Side-chain swaps in a minibinder against a TolB N-terminal domain-containing protein

The target was a TolB N-terminal domain-containing protein from the Bacteroidota/Chlorobiota group.

Target sequence: MIRRLLPLLLTTFVTVGALAQTRVAILPFRNMDGHISRNPWTTQLSDSLTKAVLAIEPAQTKFMVIPADSVEMAISELNLDPTNPQYESDIWKAVSTLGAAKVVQGNFFLQGDRVLLNVYVYDIATKMADPVNQAKNIYKSPTTYLEAIRPMAKKIHPALMQ

Starting binder: NSSSDDEEISEEELIEHLQNLLDSLQEYLQMAVAQAKSPEERKEGIDFVVARHLKAFIRVAKKSDNKRLLGIAADEFIAIVKMFRQ

Predicted starting complex, target first:
């Protein structure tokens, strides 16, 4: 009778390894210009970044990326305007409902014929960005902005492995 | 870990990582001070930010033998922390 608790504890230990995968929410990139014509870039960039980080060795046994449709549904009611002072608080709450432990947030600015891109990895528990594993000040053009994805993926991947 | 070719980072990458770290340290220390509602919260917030950034610094330092750049960054790290602990 009293030994039934010990077998349950041992069974729990065996399954812990299978549940160790870090859940990562990759958000649509923020359009910091506010120009509606470039809103399609927000998901093009985040979808491409997702593919790139999942392709990097070693295999993705340490993390999984929450499906983009789930992320978009969770944030669908939020004010995503770049001037919204509640953006981070609202976003953290929304993706926490998906069990996210880390959040990848990129942004872009179009300044003349230059595109400036940045990407950060936030830890939900601390609400702090990884202070090293980030990509800042990547310059591209309106026709080459997707070329930022490979260097971004390389720079942030170590943060996802932690 | 990846193959043996990925253990060391270039001087350019090291400078980028150290600059990212020092910028982040200053930004989060400013936020910790601004959000604190008491002297106790201020100290706890500062200590938390410093501890996290020190761990990140150690990880960067393990990937490089460039003692000169690491020494310069360590001195700057300490200087920034002293400004907020006054």
């Amino acid at each position: 009778m009293i030994r039934r608790l010990l077998p349950l504890l041992l069974t729990t230990f065996v399954t812990v390894g299978a549940l160790a995968q870090t859940r990562v929410a990759i958000l649509p990139f923020r359009n910091m210009d506010g120009h509606i014509s470039r809103n399609p870039w927000t998901t093009q960039l985040s979808d491409s970044l997702t593919k790139a980080v999942l392709a990097i060795e070693p295999a993705q046994t340490k993390f999984m990326v929450i499906p983009a449709d789930s992320v978009e549904m969770a944030i669908s009611e939020l004010n995503l305007d770049p001037t919204n002072p509640q953006y981070e608080s609202d976003i953290w709450k929304a993706v926490s409902t998906l069990g996210a432990a880390k959040v990848v947030q990129g942004n872009f600015f179009l300044q003349g014929d230059r595109v400036l891109l940045n990407v950060y990895v936030y830890d939900i528990a601390t609400k702090m960005a990884d202070p090293v594993n980030q990509a800042k000040n990547i310059y591209k053009s309106p026709t080459t902005y997707l070329e930022a994805i490979r260097p971004m993926a390389k720079k942030i991947h170590p943060a996802l492995m932690q | 870990n990846s193959s043996s070719d990925d253990e060391e980072i270039s001087e350019e990458e090291l400078i980028e990582h150290l600059q990212n770290l020092l910028d982040s340290l200053q930004e989060y220390l400013q936020m910790a001070v601004a959000q604190a509602k008491s002297p106790e919260e201020r100290k706890e917030g500062i200590d938390f930010v410093v501890a996290r950034h020190l761990k990140a610094f150690i990880r960067v330092a393990k990937k490089s033998d460039n003692k000169r750049l690491l020494g310069i960054a360590a001195d700057e790290f300490i200087a920034i922390v002293k400004m907020f602990r006054q």

Every structure and outcome here was computed by a predictive model, and none was measured in an assay.

The first variant carried H17M, in the binder's first helix, where histidine had rested against the target's V132. Binding-wise, it was predicted to be improved, and it became the running best. Methionine touched the same valine, and its flexible, nonpolar chain probably suited that greasy surface better than a polar ring.

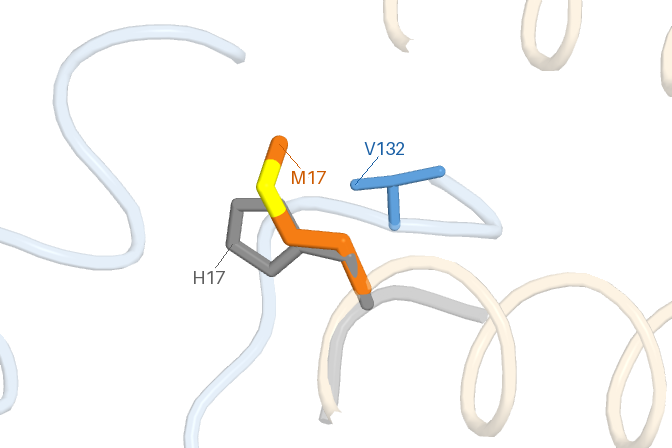
H17M beside the target's V132, with the old side chain gray, the new one orange and the target blue. Here and below, any dashes link polar atoms that lie close in one sampled model; the description keeps to bonds found in a majority of the models.

Next came R52Y and K62E, in the second helix. R52 had lain against the target's M128 and hydrogen-bonded to its backbone, while K62 had no lasting target contact. The variant was predicted to bind better and was carried forward. Y52 kept the M128 contacts, reached T126 and P131, and added a hydrogen bond to the backbone of A129. E62 stayed out of contact, so the broad aromatic ring was the likelier cause, although the swaps were not separated.

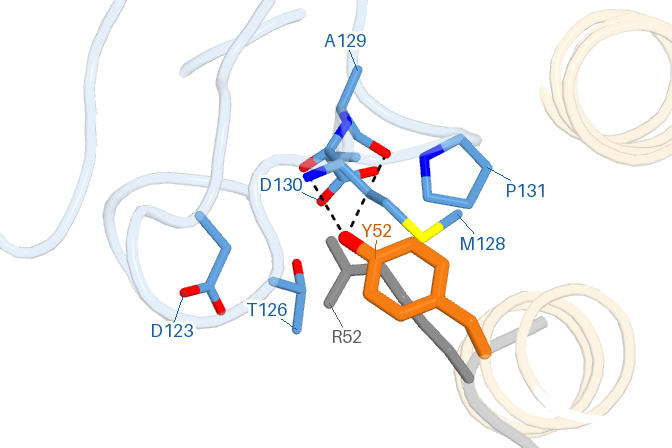
R52Y with target residues including T126, M128, A129 and P131.

L21F changed a first-helix leucine that touched the target's V132 and shared a backbone-to-backbone hydrogen bond with P131. Predicted binding after the swap was about the same, so the running best kept leucine. Phenylalanine made the same contacts, and its extra bulk apparently added nothing.

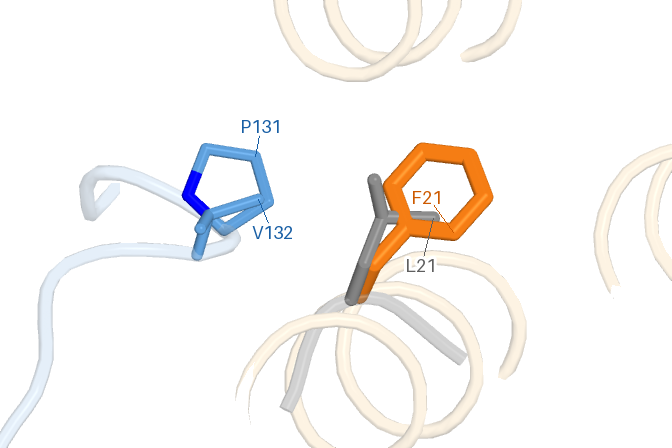
L21F beside the target's P131 and V132.

M17K, D23E and Y52W arrived together. On the target, M17 had touched V132, D23 had formed a salt bridge with K136, and Y52 had covered the patch from T126 to P131. In terms of predicted binding, the trio made the binder superior to the running best, and all three were kept. K17 still leaned on V132 and gained a hydrogen bond to N133, as lysine can with its hydrocarbon stem and charged tip. E23 preserved the salt bridge. W52 gave up the hydrogen bond to M128, kept the one to A129 and extended to D123. Any of the three could have contributed.

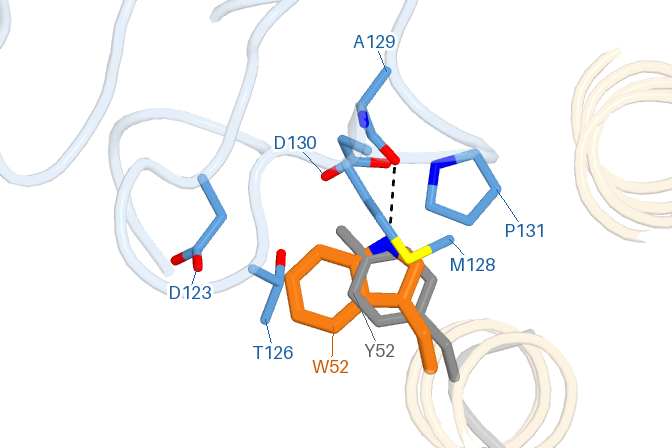
Y52W with target residues including D123, T126, M128, A129 and P131.

The following variant combined N20L and W52H. N20, in the first helix, had touched the target's V132 and hydrogen-bonded to its backbone, and W52 had spanned D123, T126, M128 and P131. Predicted affinity decreased sharply, and the running best stood. The model could not place this binder reliably, so its contacts were unknown. Leucine's side chain cannot hydrogen-bond and histidine covers less surface than tryptophan, making either a plausible cause.

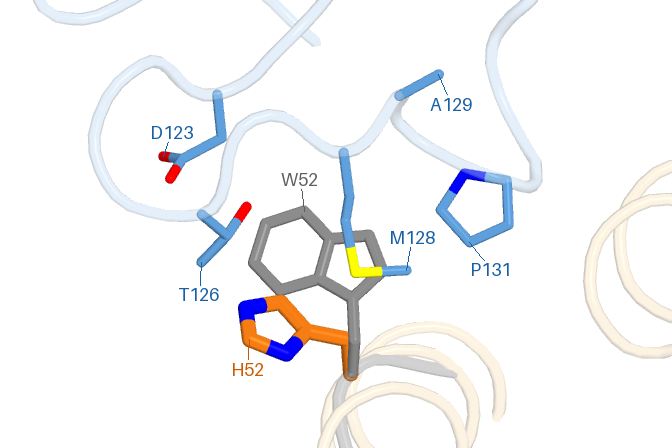
W52H, overlaid on the earlier design's pose, near the target's D123, T126, M128, A129 and P131.

E23Q, S24V and H53V altered the salt-bridge partner of the target's K136 and two residues, one from each helix, that touched P131. According to the structural model, they greatly decreased predicted binding and were dropped. No dependable arrangement of the complex emerged. Glutamine removed the charge facing K136, and the branched valines may have fitted poorly around the proline, but these effects could not be disentangled.

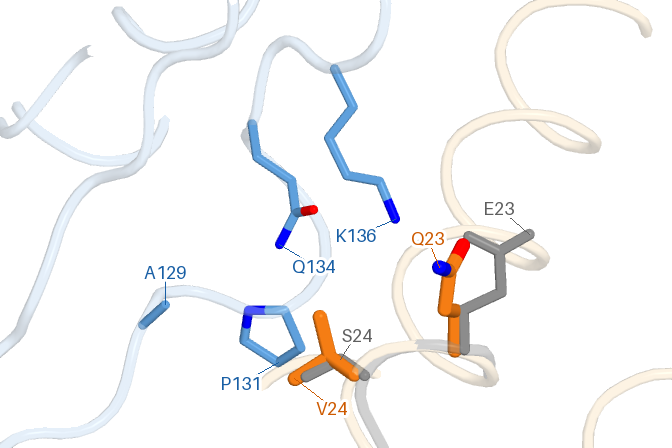
E23Q and S24V, overlaid on the earlier design's pose, with the target's A129, P131, Q134 and K136.

L21F returned alongside K43E and W52V. L21 had contacted the target's P131 and V132, K43 in the second helix had no stable partner there, and W52 had covered the patch around M128. Binding-wise, the variant was predicted to be severely impaired and was set aside. Its placement was uncertain. Since L21F had been tolerated in an earlier design, suspicion fell mainly on valine, which has neither the reach nor the hydrogen-bond donor of tryptophan.

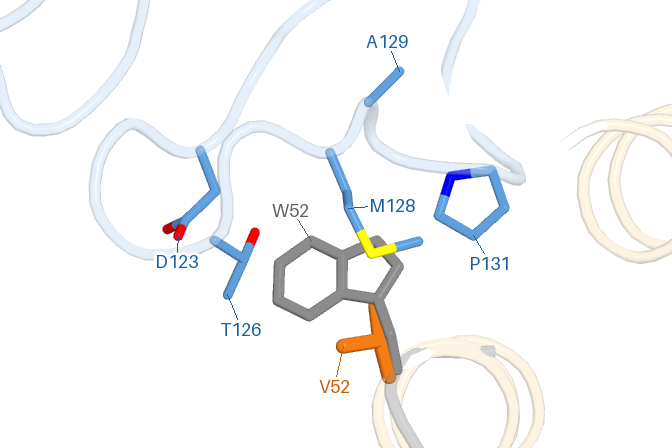
W52V, overlaid on the earlier design's pose, near the target's D123, T126, M128, A129 and P131.

Y28F, F48K and W52F changed three aromatics around the target's M128. Y28, in the first helix, and W52 had each hydrogen-bonded to the backbone of A129, while F48, in the second helix, had lain against T126 and M128. The variant was expected to bind far worse and was not kept. Both phenylalanines still touched the target, but neither could donate a hydrogen bond to A129, and K48 only grazed M128. Elsewhere, the binder's N20 lost its hydrogen bond to V132, and its R59 gained one to the target's Q162. The pattern suggested that ring contact without polar anchoring was insufficient, though K48 might have shared the blame.

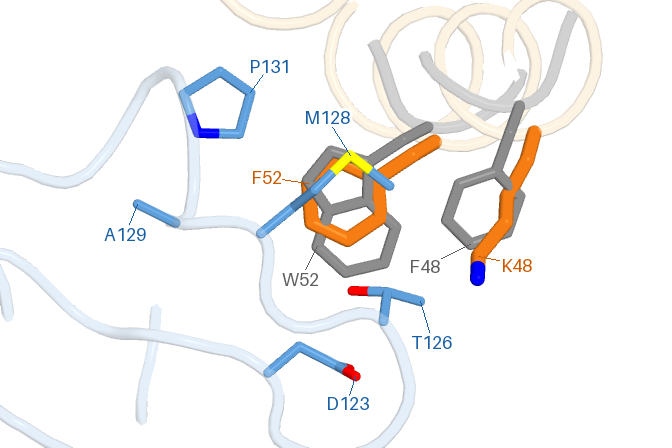
W52F and F48K with the target's D123, T126, M128, A129 and P131.

Y28N was paired with R59S. The tyrosine had contacted the target's M128 and A129, and the arginine, in the second helix, had rested on Q162. Predicted binding after these swaps was weaker, leaving the running best in place. N28 still touched M128 but made no hydrogen bond to A129, and S59 had no steady contact. Both side chains were probably too short to do their predecessors' jobs.

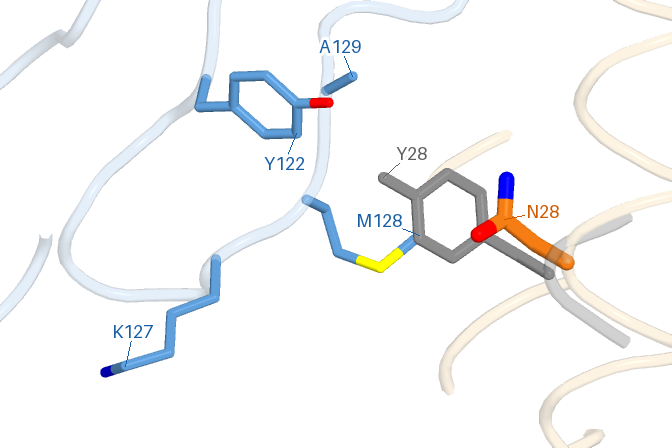
Y28N near the target's Y122, K127, M128 and A129.

Another variant held E16R, N20D and A56E. On the target, E16 of the first helix had formed a salt bridge with K155, N20 had hydrogen-bonded to the V132 backbone, and A56 of the second helix had sat against P131. In terms of modelled binding, the swaps made the binder far inferior to the running best, which was retained. No trustworthy complex was predicted, but each swap had a chemical drawback. Arginine would repel K155, aspartate lacks the amide donor of asparagine, and glutamate would bring bulk and charge to a nonpolar contact.

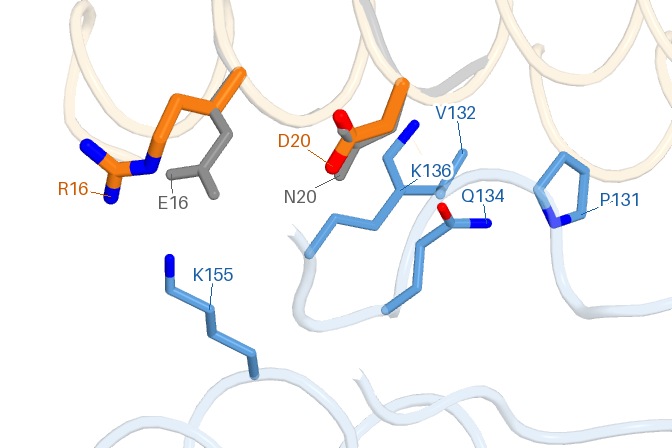
N20D and E16R, overlaid on the earlier design's pose, with target residues including V132, Q134, K136 and K155.

L21A was tested alone, replacing the leucine that met the target's P131 and V132. Expected affinity decreased, so leucine stayed. The backbone hydrogen bond to P131 survived and the binder's R59 gained one to Q162, but contact with V132 disappeared. Together with the earlier L21F result, this suggested that position 21 needed enough nonpolar bulk to reach the valine.

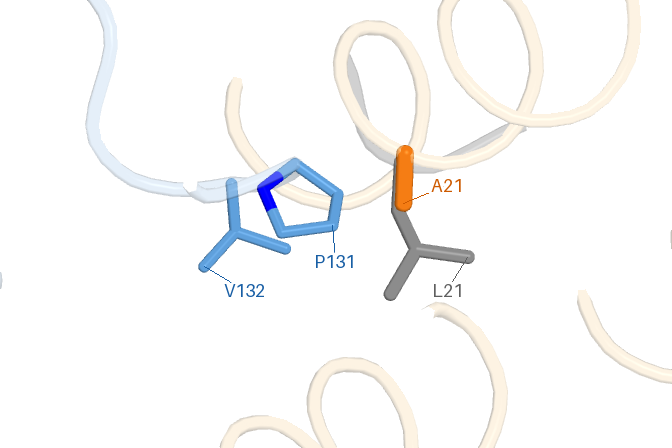
L21A beside the target's P131 and V132.

K17Y and L21F changed two residues a helical turn apart. Both had touched the target's V132, and K17 had also hydrogen-bonded to N133. According to the structural model, the pair greatly decreased computed binding, and neither was adopted. The binder could not be positioned with confidence. Because F21 had been acceptable next to M17, the trouble probably lay with tyrosine, or with two rings crowding one valine.

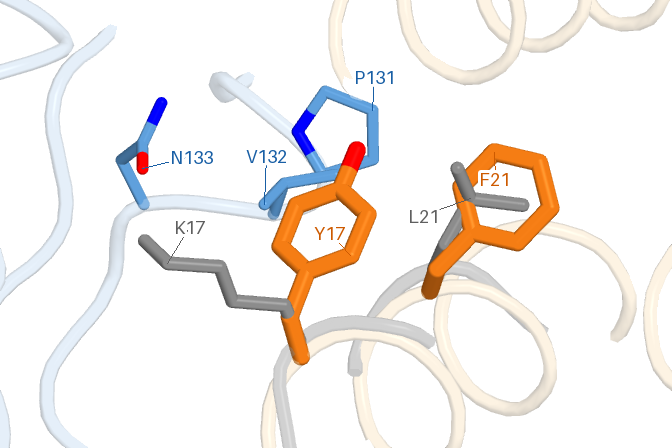
K17Y and L21F, overlaid on the earlier design's pose, near the target's P131, V132 and N133.

F48K was then combined with W52Y. Both original rings had touched the target's T126 and M128, with W52 also reaching D123, A129 and P131. Binding-wise, the variant was predicted to be essentially unchanged and did not replace the running best. K48 again only brushed M128, while Y52 contacted T126, M128, A129 and P131 and hydrogen-bonded to the M128 backbone. Lysine at 48 was therefore tolerable in this setting, which pointed to the missing hydrogen-bond donors at 28 and 52 as the likelier problem in the earlier Y28F, F48K and W52F variant.

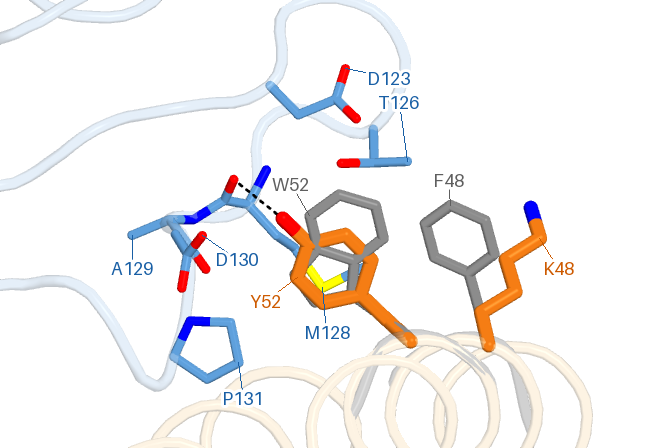
W52Y and F48K with target residues including T126, M128, A129 and P131.

Y28K and F48L replaced two rings that had lain against the target's M128, with Y28 also bonding to A129 and F48 touching T126. This variant was predicted to bind much worse and was discarded. K28 made no lasting contact, L48 touched only M128, and the binder's N20 lost its hydrogen bond to V132. Given the tolerance just seen at 48, losing Y28 was the more likely cause.

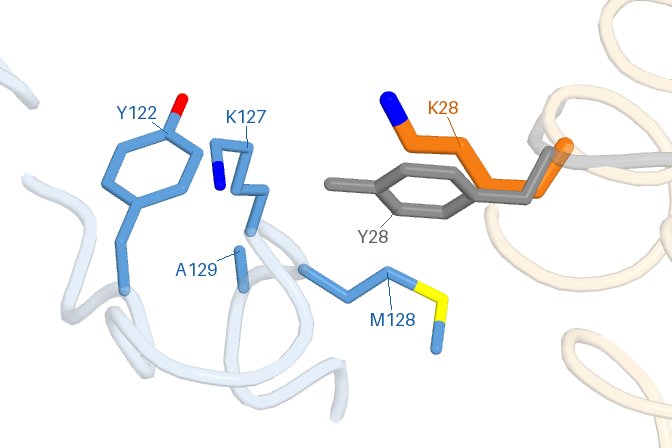
Y28K near the target's Y122, K127, M128 and A129.

E16K reversed the charge of the glutamate that had paired with the target's K155. Predicted binding after the swap was far weaker, and glutamate stayed. The two lysines lay close together and the binder shifted on the target, consistent with repulsion replacing attraction.

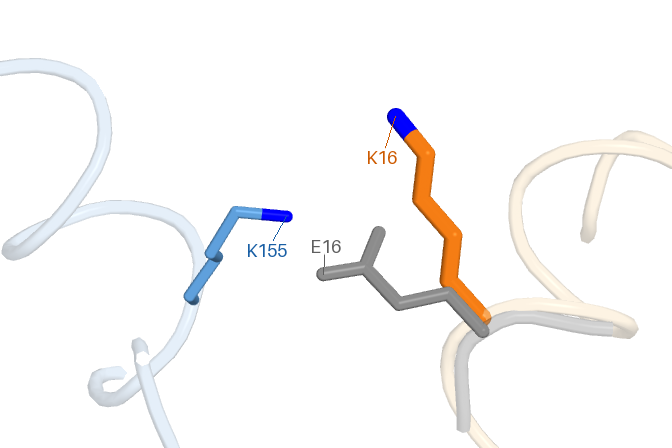
E16K beside the target's K155.

The best design overall came from the M17K, D23E and Y52W variant. It differed from the start by H17K, D23E, R52W and K62E, and was predicted to bind far better, with a confidently modelled interface.

Final binder: NSSSDDEEISEEELIEKLQNLLESLQEYLQMAVAQAKSPEERKEGIDFVVAWHLKAFIRVAEKSDNKRLLGIAADEFIAIVKMFRQ

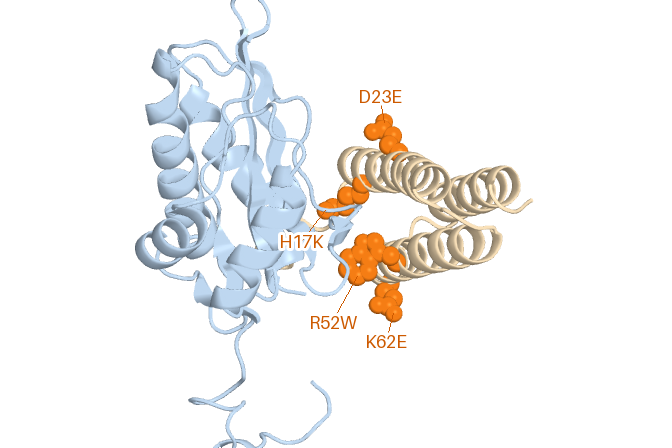
The whole final complex, with the target pale blue, the binder pale orange and the side chains that differ from the start as orange spheres.

The predictions favored a binder that covered the target's M128, P131 and V132 while hydrogen-bonding to the nearby backbone. That meant tyrosine at binder position 28 and tryptophan or tyrosine at 52, large rings that also carry a donor. Variants with other residues there fared worse, though always with accompanying swaps. Position 48 seemed more forgiving. Against V132, the model favored leucine or phenylalanine over alanine at 21, and a long, flexible lysine or methionine at 17, while aromatic rings at both 17 and 21 were disfavored.

The predictions also favored acidic binder residues facing the target's lysines, at 16 for K155 and, less certainly, at 23 for K136. A positive charge at 16 was the clearest single thing to avoid. The binder's N20, S24, H53, A56 and R59 were changed only in combinations that lowered predicted binding, so keeping them was the cautious choice, although their individual importance remained unresolved.